The nanobody covers a mostly helical face of a plasmid stabilization protein from Bacteroidota. Two helices and the loop between them present aromatic and aliphatic side chains, bordered by acidic ones.

Target sequence: MAYKVVIEPDAQTDIDKAFEYYLSITDNAKVITNLYDDIEQAYNALKLNPFYQVRSKQYKALPLKHFPFLLFFEVLEKQRVVKILALFNTSQNPEKYP

Starting nanobody: QVQLVESGGGLVQAGGSLRLSCAASGYIDTNRPSGWYRQAPGKERELVAGIIKKFGSTYYADSVKGRFTISRDNAKNTVYLQMNSLKPEDTAVYYCAADKGSGTTDYYWGQGTQVTVSS

Predicted starting complex, target first:
């Protein structure tokens, strides 16, 4: 019943930049692990049930639990695939949303 | 009990290259963060580069981006740091670190390897 979760290239870049951002403002390794755990929790939630997580007229989006990011995704139901499309900082201008 | 063993440090002239290796003696969850940290005398320890297999992620401190490349050979259970265009400012003890697993923010740490870049 699980979906296959795939991270698209733009989302990959967004994730790398998120880690680099927190690296630039703290040397606390716990922050890296906590950001990883938030992203992993979102990834696993989409793997189990991508329809329960978030509803929106324009976007399928899932907020991270402890960090100010939205994870945008698309569901390919026939293939049972979830494509992660972007990770956006929620403090940024909404015009930059995909 | 996992041990991380660094190798490949040494003395090199500015502009030179070194490749650091970090071999793990046991199981490491490669889906979780691994990376390289460094500490110069009188400075705080800083993350240099990280790698996370699950997301296919690599990330770097601004001071090394474009010069250093982190990689992993899962068959050898080894993480590498290719260090190019070395500067005297890169002089430090370099530590390998790997996340111990879910439910903790603890890391396995290596003993460190000295990198000295002469001008």
């Amino acid at each position: 019943m699980a979906y296959k979760v795939v991270i698209e290239p733009d989302a990959q870049t967004d994730i790398d930049k998120a880690f680099e951002y927190y690296l630039s403002i703290t040397d606390n390794a716990k922050v890296i692990t906590n950001l990883y755990d938030d992203i992993e929790q979102a990834y696993n939630a989409l793997k189990l049930n991508p329809f329960y997580q978030v509803r929106s007229k324009q976007y399928k989006a899932l907020p991270l639990k402890h960090f100010p990011f939205l994870l945008f995704f698309e569901v390919l139901e026939k293939q049972r695939v979830v494509k992660i499309l972007a990770l956006f900082n929620t403090s940024q201008n909404p015009e930059k949303y995909p | 009990q996992v041990q991380l063993v660094e190798s490949g440090g040494g003395l090199v002239q500015a502009g030179g290259s070194l490749r650091l290796s970090c071999a793990a003696s046991g199981y490491i969850d490669t889906n979780r963060p691994s990376g390289w940290y460094r500490q110069a005398p009188g400075k705080e320890r800083e993350l240099v580069a990280g790698i996370i297999k699950k997301f296919g992620s690599t990330y770097y401190a601004d001071s090394v981006k474009g010069r250093f490349t982190i990689s992993r050979d899962n068959a050898k259970n080894t993480v590498y740091l290719q260090m190019n265009s070395l500067k005297p400012e890169d002089t430090a003890v370099y530590y390998c670190a790997a996340d111990k697993g879910s439910g903790t923010t603890d890391y396995y740490w290596g003993q460190g390897t000295q990198v000295t870049v002469s001008s």

Structures and effects on binding all come from computer modelling, and none has been measured. Numbering is sequential along each chain rather than following an antibody scheme.

At the start, the binder's CDR2 lies against target Phe19, Tyr36 and their neighbours, CDR1 meets target Tyr36 and Asp37, and CDR3 sits by target Ala29, Lys30 and Thr33. Each trial edits the best design so far, the incumbent, and is compared with it.

## Trial 1: positions 32 and 59

Changing Arg32 to Phe in CDR1 and Tyr59 to Asn in CDR2 is predicted to diminish binding sharply. The variant cannot be placed reliably on the target. Arg32 forms salt bridges with target Asp37 and Glu40, which Phe cannot do, while Asn lacks the ring that Tyr59 lays against target Phe19, Glu20 and Ile32. Either loss could be responsible, and the starting design stays.

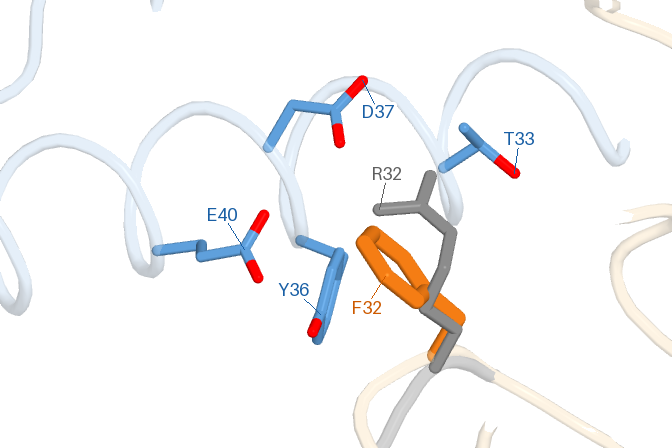
Arg32 to Phe, laid onto the earlier pose near target Tyr36, Asp37 and Glu40, with the old side chain gray, the new one orange and target residues blue. Each close-up shows one of several predicted models, with close polar atoms joined by dashes; some don't hold up in repeat predictions, and the text doesn't count them.

## Trial 2: positions 31 and 105

With Asn31 to Gln in CDR1 and Thr105 to Asn in CDR3, predicted affinity rises. Gln31 keeps the backbone hydrogen bond to target Tyr36, and Asn105 still rests on target Lys30 but leaves Thr33. Binder Lys54 trades its salt bridge to target Glu40 for packing on Tyr36. These shifts do not readily explain the gain. Both edits enter the incumbent.

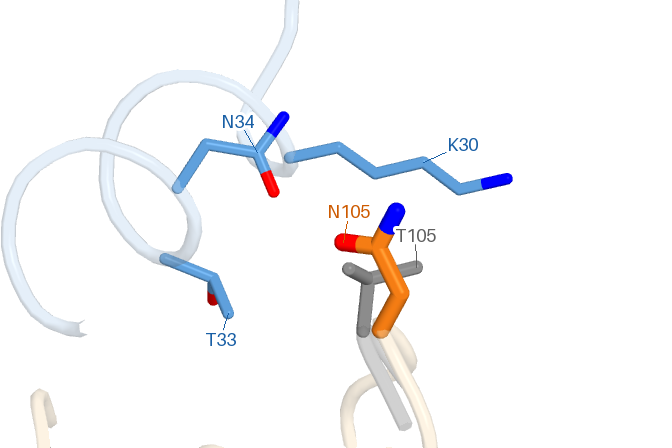
Thr105 to Asn, beside target Lys30, Thr33 and Asn34.

## Trial 3: positions 57 and 107

Ser57 to Arg in CDR2, with Tyr107 to Thr in CDR3, gives what is expected to be a much weaker binder, and is dropped. No dependable pose emerges. The small Ser57 hydrogen-bonds to target Gln12 and Asp16, where Arg may not fit, and Thr probably cannot reproduce the reach of Tyr107 across target Ala29 and Thr33.

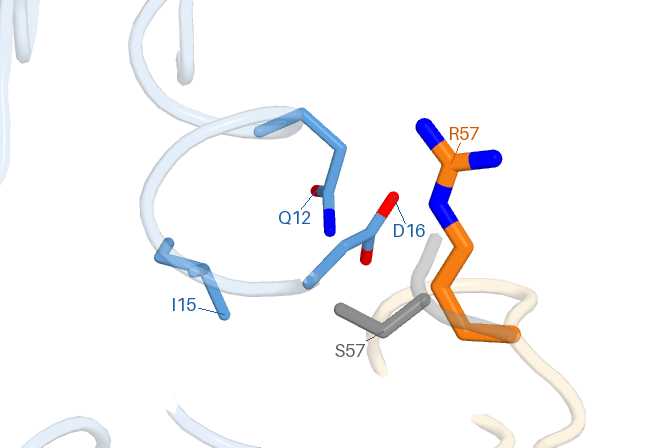
Ser57 to Arg, near target Gln12, Ile15 and Asp16.

## Trial 4: positions 57 and 99

Computed binding goes down steeply with Ser57 to Thr and, in CDR3, Asp99 to Ala. Thr57 keeps the hydrogen bond to target Gln12, loses the one to Asp16, and presses against Ile15, Asp16 and Phe19. Ala99 cannot hydrogen-bond to target Thr33, and binder Tyr107 loses its bond there too. The added packing apparently does not repay the lost polar contacts, and neither edit is kept.

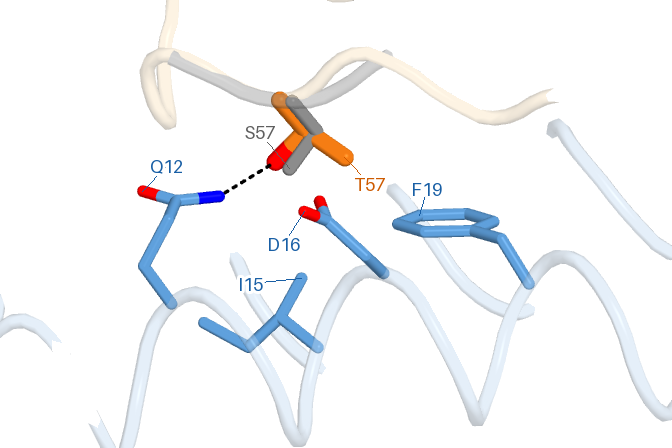
Ser57 to Thr, among target Gln12, Ile15, Asp16 and Phe19.

## Trial 5: positions 54 and 56

Lys54 to Phe and Gly56 to Tyr, both in CDR2, make predicted affinity decrease, so the incumbent stands. Phe54 retains packing on target Tyr36 and Tyr43 and adds Glu40, but removes a positive charge from an acidic neighbourhood. Tyr56 only grazes target Gln12, losing glycine's backbone hydrogen bond, and binder Gln31 loses its bond to target Tyr36.

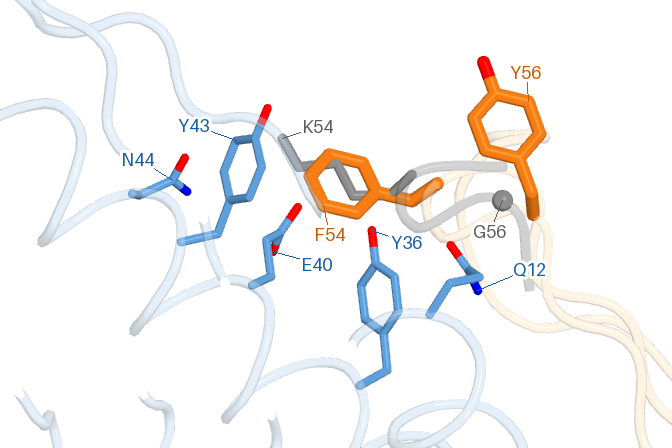
Lys54 to Phe and Gly56 to Tyr, with target Gln12, Tyr36, Glu40 and Tyr43.

## Trial 6: positions 58 and 105

Predicted affinity falls a long way when Thr58 goes to Ile in CDR2 and Asn105 to Ser. Position 58 hardly meets the target with either side chain, and Ser105 rests on target Lys30 as Asn does. Binder Tyr60 loses its backbone hydrogen bond to target Glu20, but that seems too little to explain the drop. The pair is discarded.

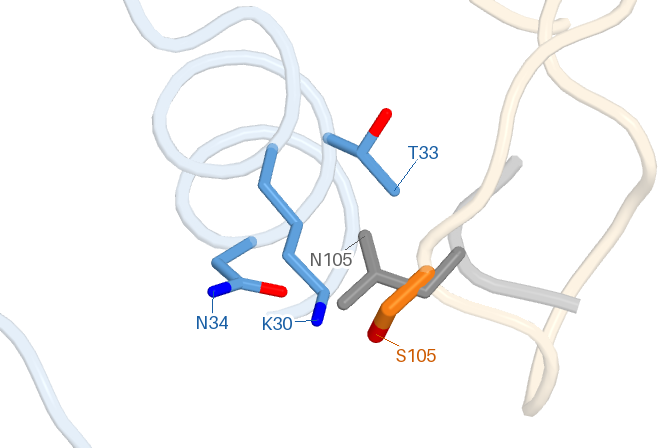
Asn105 to Ser, next to target Lys30, Thr33 and Asn34.

## Trial 7: positions 56 and 58

After Gly56 to Arg and Thr58 to Asn, computed binding is about the same, and the incumbent is retained. Arg56 preserves the backbone hydrogen bond to target Gln12, although binder Phe55 and Ser57 lose their bonds to it. Asn58 remains peripheral. Position 56 can apparently accept a long side chain, at least in this pairing.

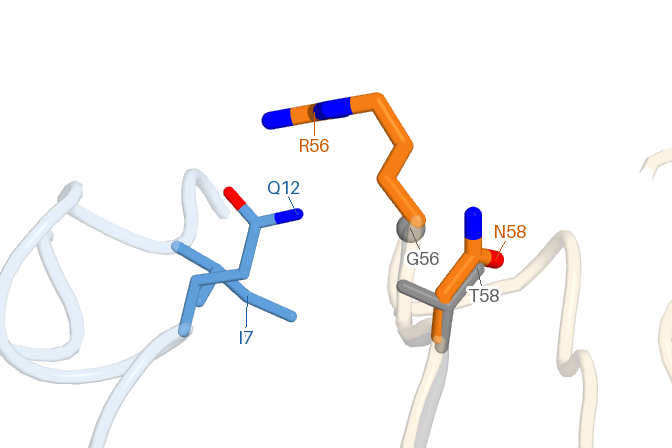
Gly56 to Arg and Thr58 to Asn, with target Ile7 and Gln12.

## Trial 8: positions 56 and 105

The variant carrying Gly56 to Thr and Asn105 to Trp is expected to be a weaker binder. Thr56 holds the backbone bond to target Gln12. Trp105 merely brushes target Lys30, Thr33, Asn34 and Asp37, and binder Tyr107 stops packing on target Thr33. The large ring seems to find no seat on this polar stretch. Neither edit goes forward.

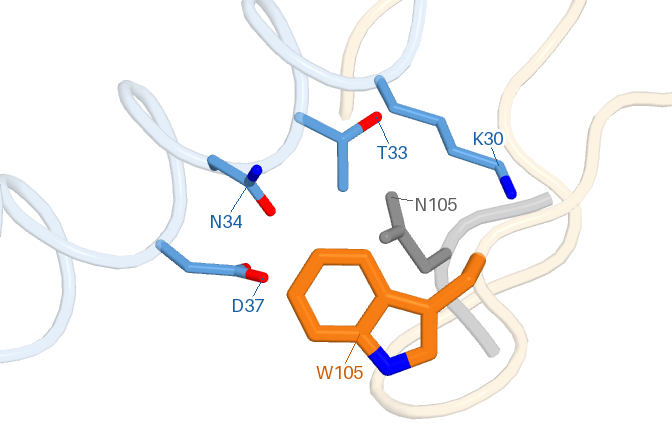
Asn105 to Trp, by target Lys30, Thr33, Asn34 and Asp37.

## Trial 9: positions 55 and 56

Phe55 to Trp in CDR2, together with Gly56 to Thr, is predicted to diminish binding greatly and is set aside. Phe55 occupies a largely hydrophobic patch of target Ile7, Ile15, Tyr36, Ile39 and Glu40. Trp stays there, exchanging Ile15 for Tyr43, but Thr56 loses the backbone bond to target Gln12, binder Lys54 leaves target Tyr36, and binder Tyr60 lets go of target Glu20. The larger ring may displace the loop, though Thr56 could contribute.

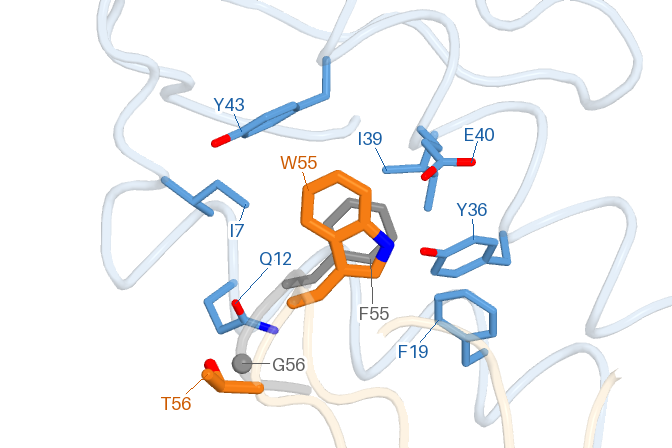
Phe55 to Trp and Gly56 to Thr, with target Ile7, Gln12, Tyr36, Ile39 and Tyr43.

## Trial 10: positions 33 and 55

Pro33 to Leu in CDR1, together with Phe55 to Tyr, is predicted to boost binding. Leu33 keeps target Ile32 and exchanges Tyr36 for Leu23, a natural aliphatic partner. Tyr55 trades target Ile15 for Tyr43. The framework also resettles: binder Arg45 gains a salt bridge to target Asp27, and binder Glu44 no longer sits close to that like charge. In CDR2, Tyr59 gains a hydrogen bond to target Asp16. Any of these could help, and this variant becomes the incumbent.

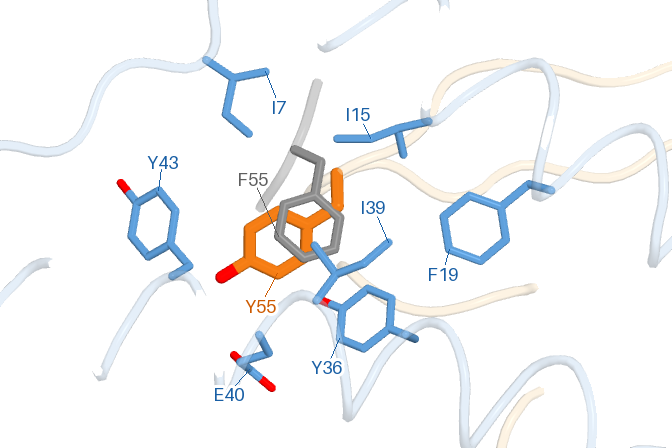
Phe55 to Tyr, amid target Ile7, Ile15, Tyr36, Ile39, Glu40 and Tyr43.

## Trial 11: positions 55 and 105

Returning Tyr55 to Phe while changing Asn105 to Asp leaves predicted affinity essentially level, so the incumbent stays. Phe55 packs on the same residues as Tyr, though without the backbone bond to target Gln12. Asp105 keeps target Lys30 but lacks the hydrogen bond that Asn105 now makes to Thr33. Unless the edits offset each other, the tyrosine hydroxyl matters little, which hints that Leu33 contributes to the preceding gain.

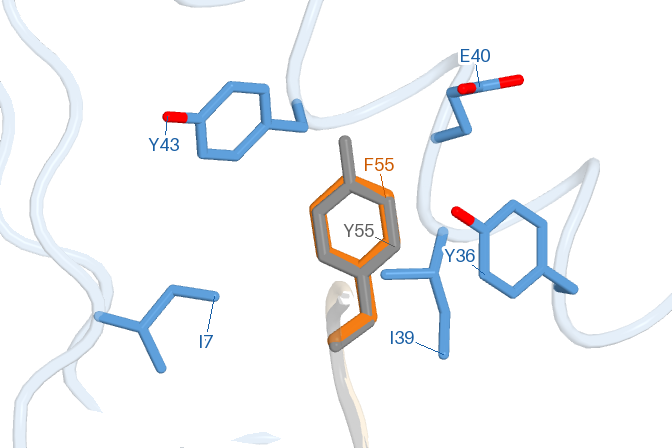
Tyr55 to Phe, against target Ile7, Tyr36, Ile39, Glu40 and Tyr43.

## Trial 12: positions 106 and 107

With Asp106 to Phe and Tyr107 to Lys in CDR3, predicted affinity decreases drastically. The model finds no trustworthy placement. Asp106 is marginal to the interface, whereas Tyr107 covers target Ala29 and Thr33. As in trial 3, losing that ring is a plausible cause, though never tested alone. Both edits are rejected.

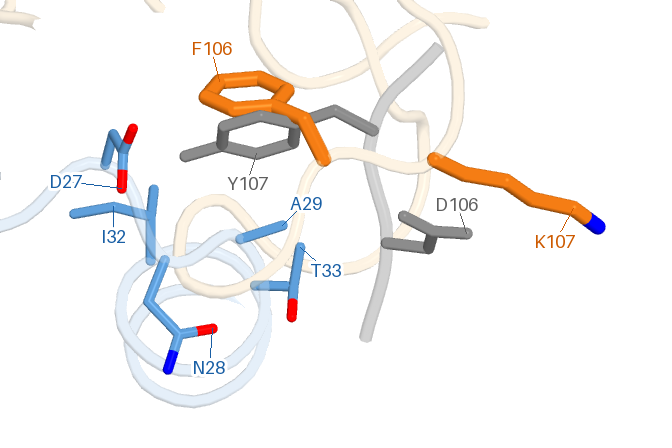
Tyr107 to Lys and Asp106 to Phe, laid onto the earlier pose near target Asp27, Ala29, Ile32 and Thr33.

## Trial 13: positions 55 and 57

Tyr55 to Asp plus Ser57 to Asp is expected to make a far weaker binder, and neither is adopted. The complex is too uncertain to read contacts from. In the incumbent's pose, Asp55 would put a charge into the hydrophobic patch beside target Glu40, and Asp57 would lie near target Asp16. Lost packing and repulsion are both likely.

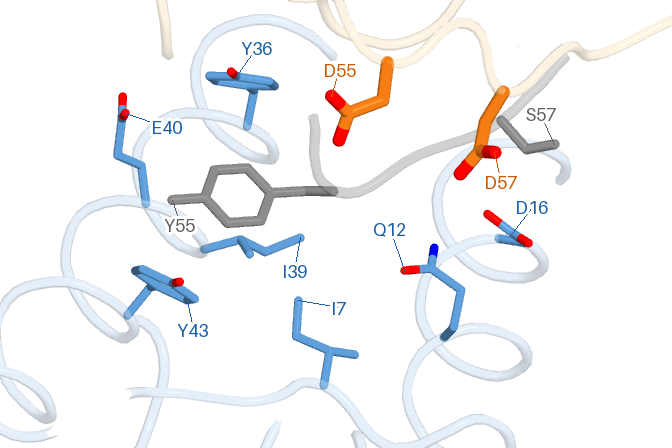
Tyr55 to Asp and Ser57 to Asp, laid onto the earlier pose by target Ile7, Asp16, Tyr36 and Glu40.

## Trial 14: positions 33 and 105

Reverting Leu33 to Pro and changing Asn105 to Ser makes computed binding go down heavily. Pro33 gives up target Leu23 for Tyr36, and Ser105 leaves target Lys30 and Thr33 to hydrogen-bond with Asn34. Binder Arg45 loses its salt bridge, and binder Tyr55 slides from target Glu40 and Tyr43 toward Ile15. This fits a role for Leu33 in seating the binder, but Ser105 also features in the drop in trial 6. The incumbent is unchanged.

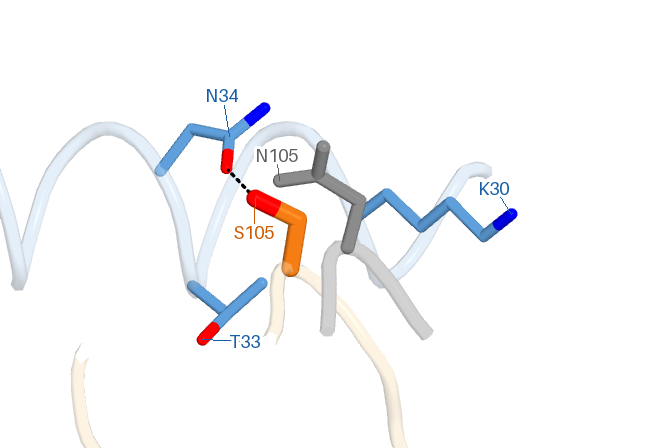
Asn105 to Ser, with target Lys30, Thr33 and Asn34.

## Trial 15: positions 55 and 106

Predicted affinity falls sharply for Tyr55 to Arg with Asp106 to Met, and the pair is dropped. No credible pose is found. Arg might complement target Glu40, but probably substitutes poorly for a ring among target Ile7, Tyr36 and Ile39. An effect of Met106 on CDR3 cannot be excluded.

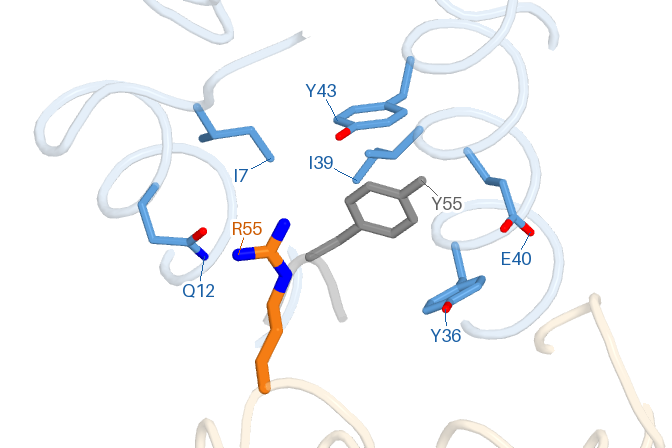
Tyr55 to Arg, laid onto the earlier pose among target Ile7, Tyr36, Ile39, Glu40 and Tyr43.

## Trial 16: positions 57 and 102

Ser57 to Thr, now paired with Ser102 to Arg in CDR3, is predicted to diminish binding substantially. Thr57 turns a glancing contact with target Asp16 into packing and a hydrogen bond, while Arg102 exchanges a hydrogen bond to target Asp37 for a salt bridge to Glu40. However, binder Leu33 loses target Ile32, and binder Tyr55 loses target Glu40 and Tyr43. The new polar contacts may come at the expense of central packing. Neither edit stays.

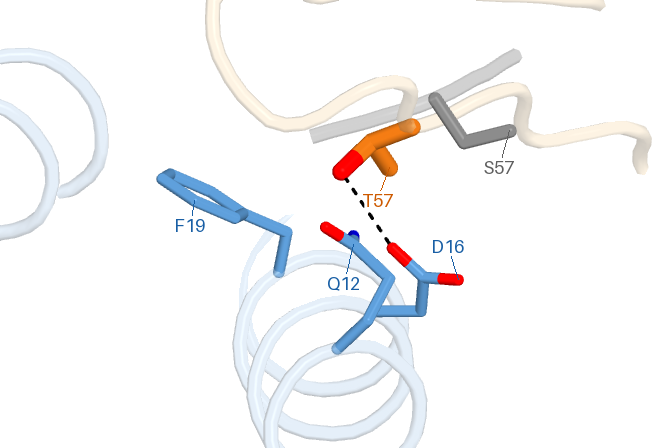
Ser57 to Thr, near target Gln12, Asp16 and Phe19.

## Trial 17: positions 57 and 105

When Ser57 goes to Trp and Asn105 to Arg, computed binding goes far down. The variant has no reliable pose. Trp may crowd the space by target Asp16, and Arg would bring a positive charge alongside target Lys30, where Asn packs and hydrogen-bonds to Thr33. The incumbent holds.

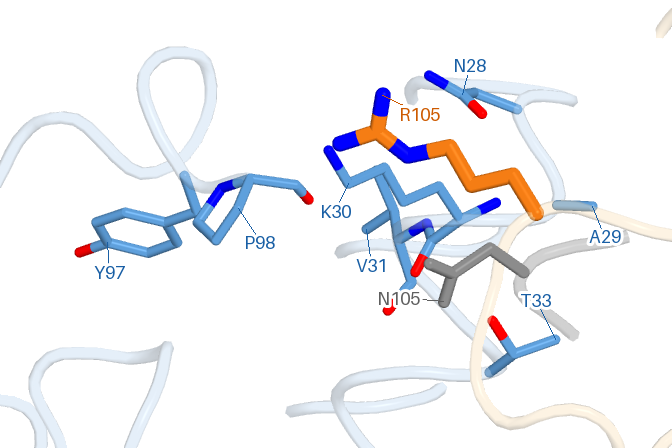
Asn105 to Arg, laid onto the earlier pose beside target Ala29, Lys30 and Thr33.

## Trial 18: positions 103 and 105

Gly103 to Asn and Asn105 to Val, both in CDR3, yield what is expected to be a much weaker binder. Its placement is again uncertain. Gly103 hydrogen-bonds through its backbone to target Asp37, perhaps in a conformation that a side chain disfavors, and Val cannot replace the side-chain polarity of Asn105 near target Thr33. Neither is kept.

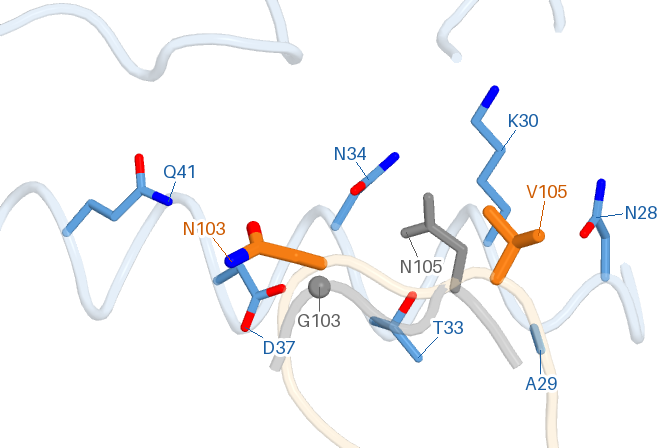
Asn105 to Val and Gly103 to Asn, laid onto the earlier pose near target Lys30, Thr33, Asn34 and Asp37.

## The resulting design

The best design overall comes from trial 10 and carries Asn31 to Gln, Pro33 to Leu, Phe55 to Tyr and Thr105 to Asn. Its interface is modelled with confidence, and its predicted affinity is far above that of the start.

Final nanobody: QVQLVESGGGLVQAGGSLRLSCAASGYIDTQRLSGWYRQAPGKERELVAGIIKKYGSTYYADSVKGRFTISRDNAKNTVYLQMNSLKPEDTAVYYCAADKGSGTNDYYWGQGTQVTVSS

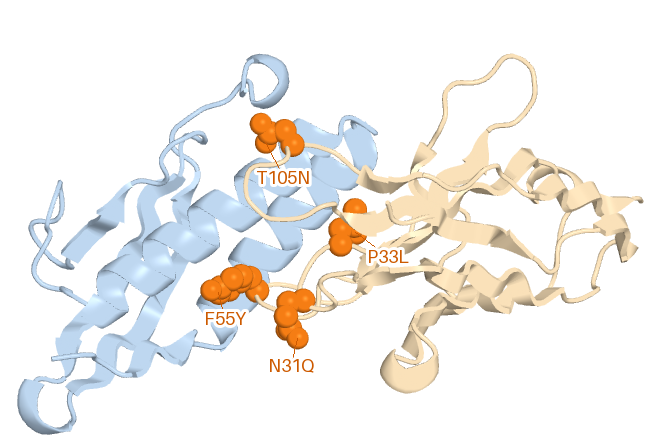
The whole final complex, with the target pale blue, the binder pale orange and side chains that differ from the start as orange spheres.

## What this target wants

Because the edits come in pairs, single-position preferences are inferences. The predictions favor a hydrophobic centre: Tyr or Phe at binder position 55 against target Ile7, Tyr36, Ile39 and Tyr43, and Leu33 against target Leu23 and Ile32. Binder Ile52 and Tyr59 cover target Phe19, and binder Tyr107 covers target Ala29 and Thr33.

Around that centre, the final model pairs binder Arg32, Arg45, Lys54 and Lys65 with target Asp37, Asp27, Glu40 and Glu20, respectively. In CDR3 the predictions favor Asn or Asp at 105, beside target Lys30, with the small Ser102 and Gly103 left to hydrogen-bond to target Asp37.

They argue against Trp or a charge at 55, anything larger than Ser at 57, removing the ring at 59 or 107, and Ser, Val, Trp or Arg at 105. A new polar contact is also unlikely to pay if the central packing loosens to make it.